User: My starting design is a nanobody against a UL30 family ribosomal protein from a Candidatus Woesearchaeota archaeon. How does it sit?

Target: MAQQKQNNKQSSKKEAKESSESADAVKFTEQDQLVVAVRIRGLVRVPGHIKDTLQMLNLHKKNFCCVYKDTPSIRGMLQKVKDYITFGTIDYALYTQIVEKRAEKDVKKNCMKKFFRLHPPRKGYGRKGVKVPFANSGALGDRKNEMKDLLIRML

Nanobody: QVQLVESGGGLVQAGGSLRLSCAASGITLSNALVGWYRQAPGKERELVAGIDPDGTLTYYADSVKGRFTISRDNAKNTVYLQMNSLKPEDTAVYYCAALGLDPDSEFYWGQGTQVTVSS

Predicted structure:
Amino acid sequence: MAQQKQNNKQSSKKEAKESSESADAVKFTEQDQLVVAVRIRGLVRVPGHIKDTLQMLNLHKKNFCCVYKDTPSIRGMLQKVKDYITFGTIDYALYTQIVEKRAEKDVKKNCMKKFFRLHPPRKGYGRKGVKVPFANSGALGDRKNEMKDLLIRML
Amino acid sequence: QVQLVESGGGLVQAGGSLRLSCAASGITLSNALVGWYRQAPGKERELVAGIDPDGTLTYYADSVKGRFTISRDNAKNTVYLQMNSLKPEDTAVYYCAALGLDPDSEFYWGQGTQVTVSS
Repeated sequence: MAQQKQNNKQSSKKEAKESSESADAVKFTEQDQLVVAVRIRGLVRVPGHIKDTLQMLNLHKKNFCCVYKDTPSIRGMLQKVKDYITFGTIDYALYTQIVEKRAEKDVKKNCMKKFFRLHPPRKGYGRKGVKVPFANSGALGDRKNEMKDLLIRML
Repeated sequence: QVQLVESGGGLVQAGGSLRLSCAASGITLSNALVGWYRQAPGKERELVAGIDPDGTLTYYADSVKGRFTISRDNAKNTVYLQMNSLKPEDTAVYYCAALGLDPDSEFYWGQGTQVTVSS
């Protein structure tokens, strides 16, 4: 039983403030349908519209990870850049785990950064490498519900 | 026929503010990725700010973070760039660009609006 909170003098305002600050890093709810994308290829000789789309997605460096609401708009953007990223669905539990372990503060804006910086994955991205689609034993594109396995290896 | 019309440019003193507007016809901006770009003389065009079709995902270049805010009004089919704390280095022609999310969509560009920031 987690009775250590009771020993914190029942300062409910202070505890509510700390709980609110932790919850402020979490911007989605359990009801939201979520898609996550990870940047896996660099920008050398990338067409300008692809680079701009990746920047608008906040995926401007390798191993950057972003979570979005799963909407047709976001899916369209991810499809335009599918040759440089991998993406798929995640559940809320994994989303909150990513926030807890990897959220970073943007000091200039006094808010949280819109991306997560992940470690390279243990065991790599896929047997055939980062230039081959996931469906062909590579790394690229829509992994659907298999994104969890990759993200756990990158936390 | 797609047409993007920028407005709101002009001459302003350093520290001042301007609001640029990009009104669209022939394309529905709630289905398009929209960006504001700028080009100073002798420099390459750069992406300054971007907004996704539903307005929940935004991008800002480091040089303008905290000073510029992109927004959209889907009822007016218009995207805005609020520019605060303007600096002389913000002087440029500002362009609105829209990219539909259909697979064969191309960028559509406005004619641009001049922003001049004097010291």

Reply: Numbering each chain sequentially, binder L33, L47 and Y59 gather around target M56 on a helix, and framework Y37 hydrogen-bonds to target D52. CDR3 reaches target H49, S73 and K80. Every structure and binding outcome here is computed, not measured.

User: Binder L33, in CDR1, rests against target M56 and M77. Does L33I gain or lose affinity?

Reply: It gains predicted affinity and becomes the template, the design that later replacements build on. I33 touches both methionines, while binder G100 adds a backbone hydrogen bond to target K80 and binder L101 meets target G76. Branching nearer the backbone may seat the loops better.

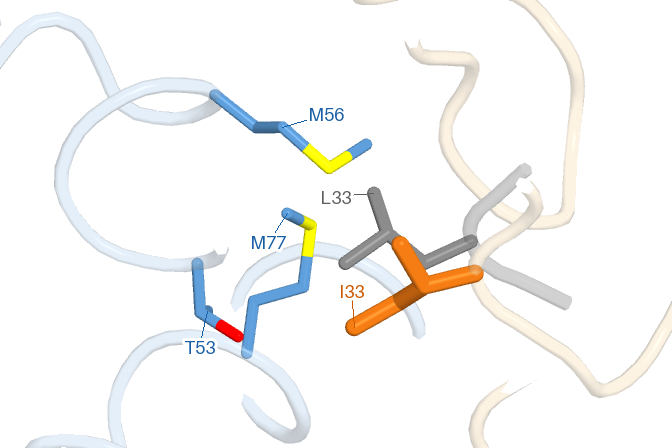
L33I beside target T53, M56 and M77, with the old side chain gray, the new orange and target residues blue. Dashes in these pictures mark polar contacts in a single prediction; the discussion ignores those that don't recur across predictions.

User: Binder F107, in CDR3, lies against target H49. What's F107P likely to do to binding?

Reply: It is predicted to enhance it greatly, so this candidate becomes the template. P107 still meets H49, and CDR2 gains contacts: binder D52 with target M77, binder L57 with target I74, and a backbone hydrogen bond from binder D54 to target S73. The smaller, stiffer proline may let the nanobody settle closer.

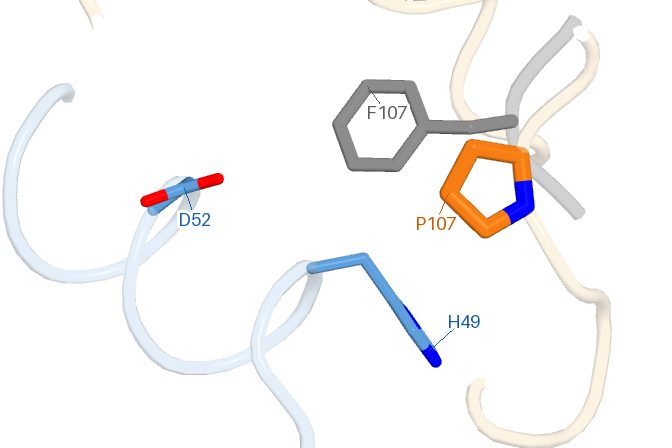
F107P with target H49 and D52.

User: Binder P103, in CDR3, leans on target K80. Is P103W going to bind worse?

Reply: Yes, worse in the prediction. W103 only grazes target H49, I50 and K80, so its bulk apparently fails to replace proline's fit.

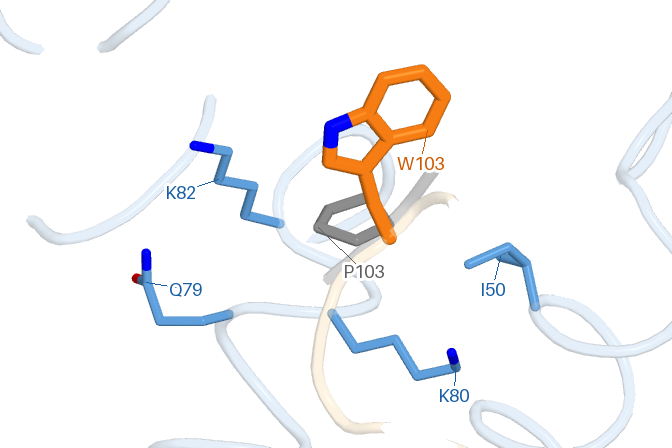
P103W with target I50, Q79, K80 and K82.

User: Does P103F, at that same K80 contact, gain or lose affinity?

Reply: It loses predicted affinity, although F103 reaches target P47 and I50 and makes a backbone hydrogen bond to H49. Both aromatics may sacrifice a loop shape that proline supports.

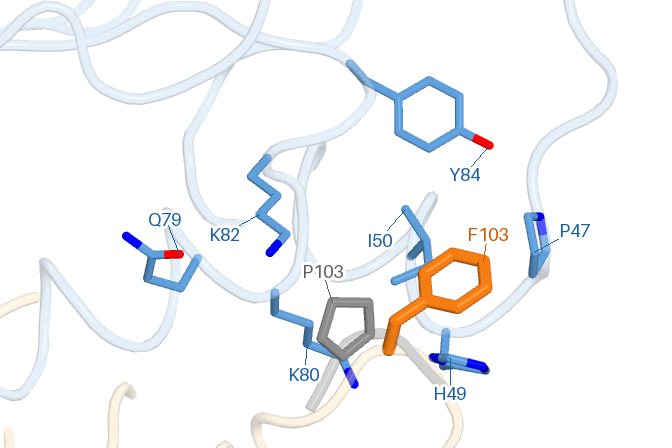
P103F with target P47, H49, I50 and K80.

User: Binder G50, in CDR2, just brushes target M56. What should G50I do to binding?

Reply: It is expected to diminish it sharply. No reliable binding arrangement emerges, perhaps because there is no room for the side chain.

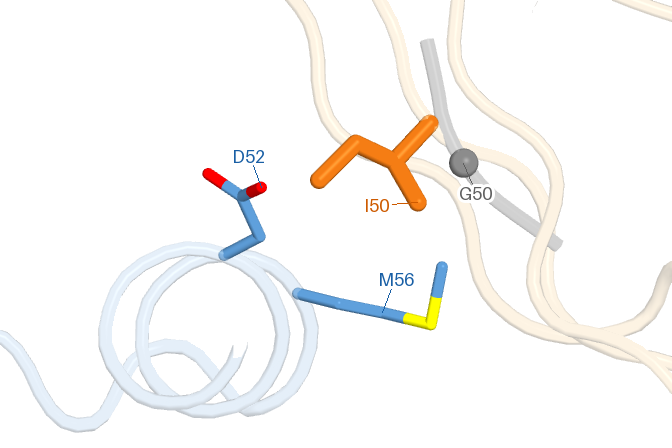
G50I with target D52 and M56.

User: Will G50F, beside that same methionine, bind worse than the template?

Reply: Yes, far worse as modelled, again without a dependable placement. Both results suggest that glycine's smallness lets the target helix approach.

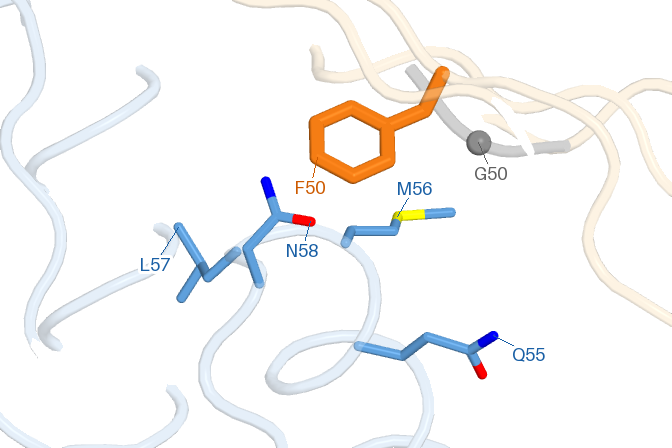
G50F with target Q55, M56, L57 and N58.

User: Binder L57, in CDR2, contacts target Y68, I74 and M77. Does L57W gain or lose affinity?

Reply: Neither, by the prediction, so the template keeps leucine. W57 holds those contacts and hydrogen-bonds to the backbone of target M56. This hydrophobic patch seems to accept a larger group without rewarding it.

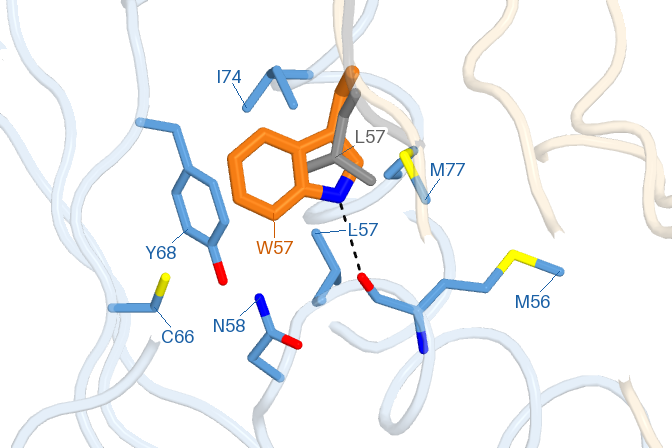
L57W with target M56, Y68, I74 and M77.

User: Binder G100, in CDR3, makes a backbone hydrogen bond to target K80. What's G100Y likely to do?

Reply: Likely very little, and it isn't kept. Y100 preserves that bond, plausibly because it needs no particular side chain, though binder D102 loses its own backbone bond to K80.

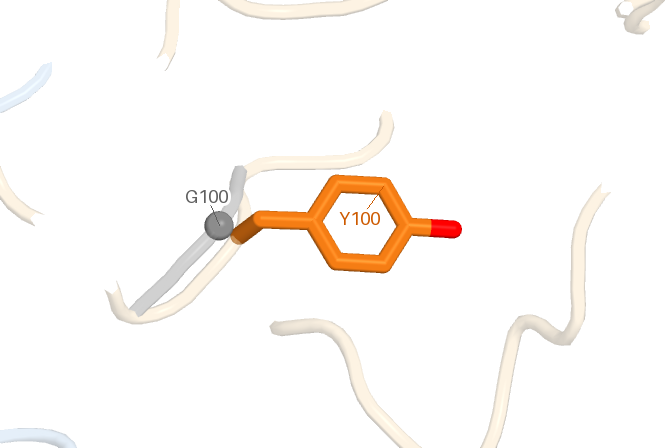
G100Y, with no target residue close enough to draw.

User: Binder P53, in CDR2, sits against target S73. Is P53Y going to bind worse?

Reply: Yes, it is predicted to be much worse. Y53 still touches S73, but binder P103 comes away from target K80. Losing proline's rigidity may disturb the wider fit.

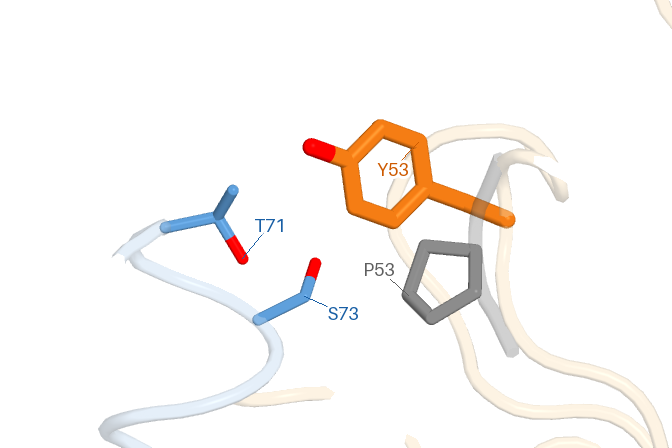
P53Y with target T71 and S73, the old binder laid onto the new pose.

User: Binder S105, in CDR3, skims target H49 and K80. Does S105L gain or lose affinity?

Reply: Computed affinity is about level, so serine stays. L105 only skims H49, and binder D102 loses its backbone bond to target K80. Position 105 appears peripheral.

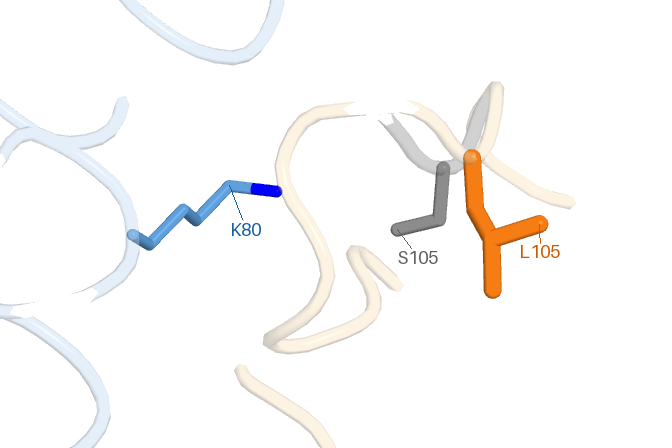
S105L with target K80.

User: Binder Y59, in CDR2, hydrogen-bonds to target Q55 and lies across Q55 and M56. What would Y59G do to binding?

Reply: It is predicted to diminish it. G59 makes only glancing contact with target K114, and the nanobody shifts, probably for lack of the ring's support.

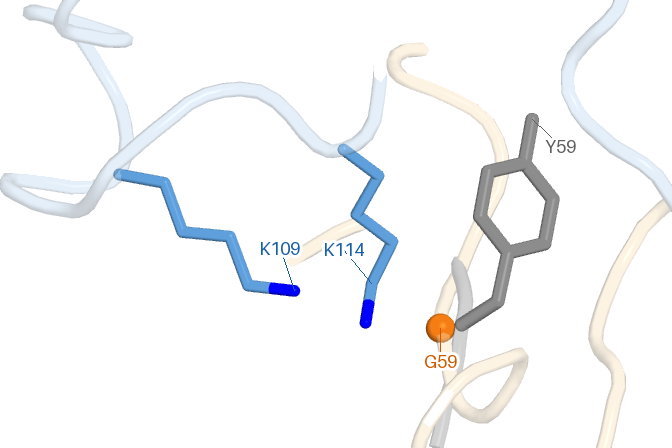
Y59G with target K109 and K114, the old binder laid onto the new pose.

User: Back at binder P53, against target S73, will P53D bind worse?

Reply: Yes, far worse in the model. D53 hydrogen-bonds to S73, but binder D52 leaves target M77, binder D54 loses its backbone bond to S73, and binder Y59 its bond to target Q55. As with tyrosine, the loop may miss proline's constraint.

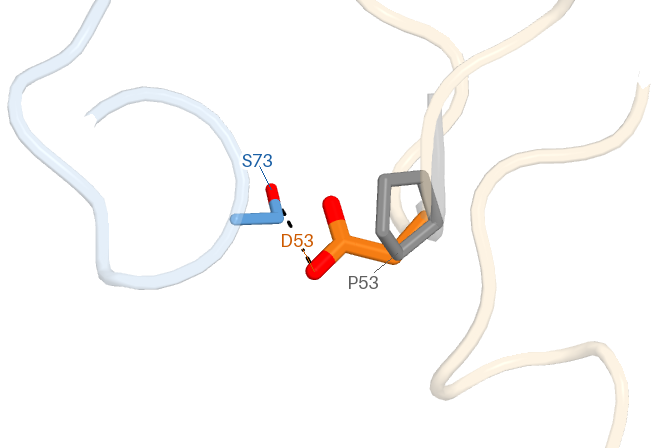
P53D with target S73, the old binder laid onto the new pose.

User: Binder I33 nestles against target M56 and M77. Does I33E gain or lose affinity?

Reply: It loses a great deal of predicted affinity, and the candidate cannot be placed with confidence. Burying a charge against nonpolar methionines is probably costly.

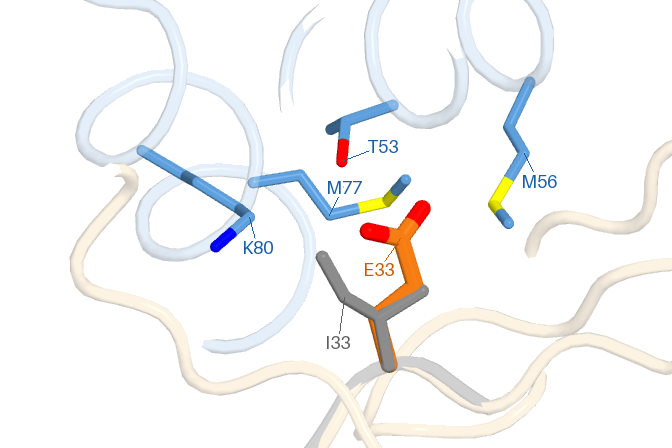
I33E with target T53, M56, M77 and K80, the variant laid onto the earlier pose.

User: The binder's own D52, in CDR2, hydrogen-bonds to target S73 and touches M77. What's D52I likely to do?

Reply: Modelled binding falls steeply. I52 still meets M77, but the nanobody shifts, binder D54 loses its backbone bond to S73, and binder L57 leaves target I74 and M77. A bulky nonpolar group may fit poorly beside the serine hydroxyl.

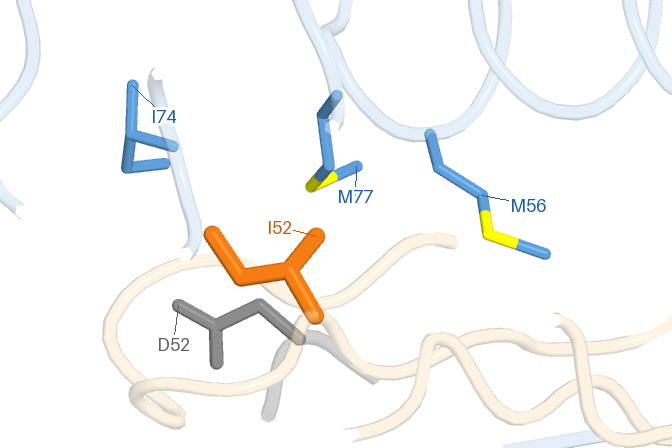
D52I with target M56, I74 and M77, the old binder laid onto the new pose.

User: Returning to binder Y59, over target Q55 and M56, is Y59Q going to bind worse?

Reply: Yes, far worse by prediction. Q59 touches M56 and hydrogen-bonds to target N58 instead of Q55, while binder D102 loses its backbone bond to target K80. The ring again seems important, though the contacts don't explain why glutamine costs more than glycine.

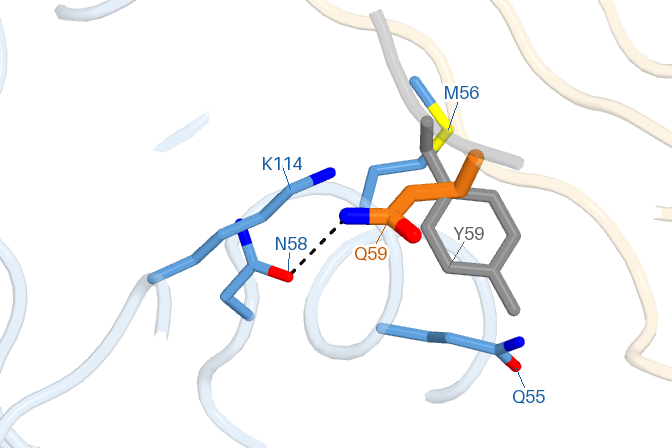
Y59Q with target Q55, M56, N58 and K114.

User: I33L restores the binder's original residue against target M56 and M77. Does it gain or lose affinity relative to the template?

Reply: Predicted affinity drops heavily. L33 touches both methionines, but binder D52 leaves M77, and binder D54 and D102 lose their backbone bonds to target S73 and K80. The closer CDR2 fit that came with F107P seems to depend on isoleucine's shape.

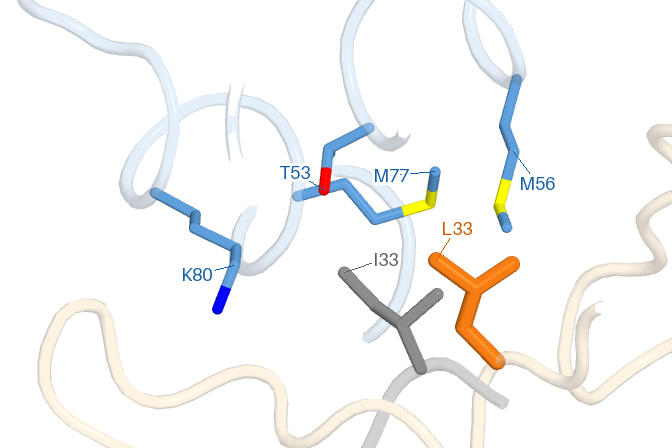
I33L with target T53, M56, M77 and K80.

User: What should D52S do, given binder D52's hydrogen bond to target S73 and contact with M77?

Reply: Little change in binding is expected, so the template stands. S52 only brushes those residues, while binder P53 picks up contact with M77. Given the isoleucine result, being small and polar may matter more here than charge.

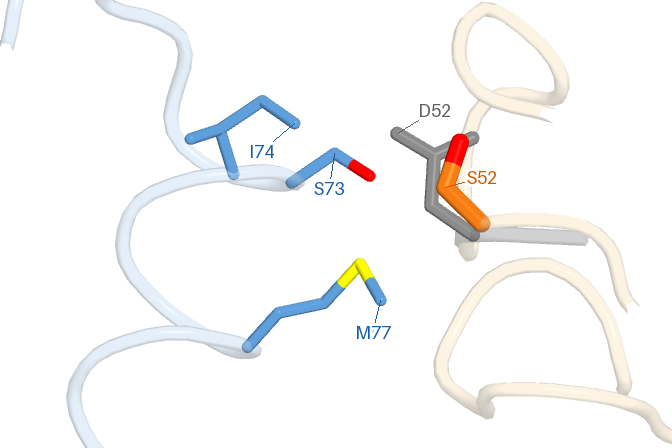
D52S with target S73, I74 and M77.

User: Which design comes out best overall?

Reply: L33I/F107P, which has a confidently modelled interface and is predicted to bind far better than the start.

Its sequence: QVQLVESGGGLVQAGGSLRLSCAASGITLSNAIVGWYRQAPGKERELVAGIDPDGTLTYYADSVKGRFTISRDNAKNTVYLQMNSLKPEDTAVYYCAALGLDPDSEPYWGQGTQVTVSS

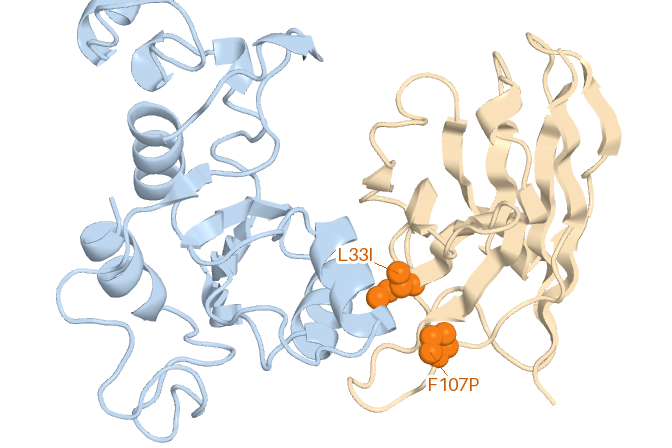
The final complex, target pale blue and binder pale orange, with the L33I/F107P side chains as orange spheres.

User: What does this target want from a binder?

Reply: The predictions favor closely fitted nonpolar cover for target M56 and M77: isoleucine at binder position 33, leucine or tryptophan at 57, and tyrosine at 59, which also hydrogen-bonds to target Q55. In CDR2 they favor glycine at 50, a small polar residue at 52 and proline at 53, with binder D54 bonding to target S73. In CDR3 they favor prolines at 103 and 107, against target K80 and H49.

Framework Y37 and L47 meet target D52, and binder D62 forms a salt bridge with target K109, though no candidate tests these. Binder positions 100 and 105 tolerate the replacements tried, without benefit.

The predictions disfavor bulk at binder position 50, glutamate or even leucine at 33, isoleucine at 52, aromatics at 103, and giving up P53 or Y59. A new local hydrogen bond is not enough when contacts elsewhere come apart.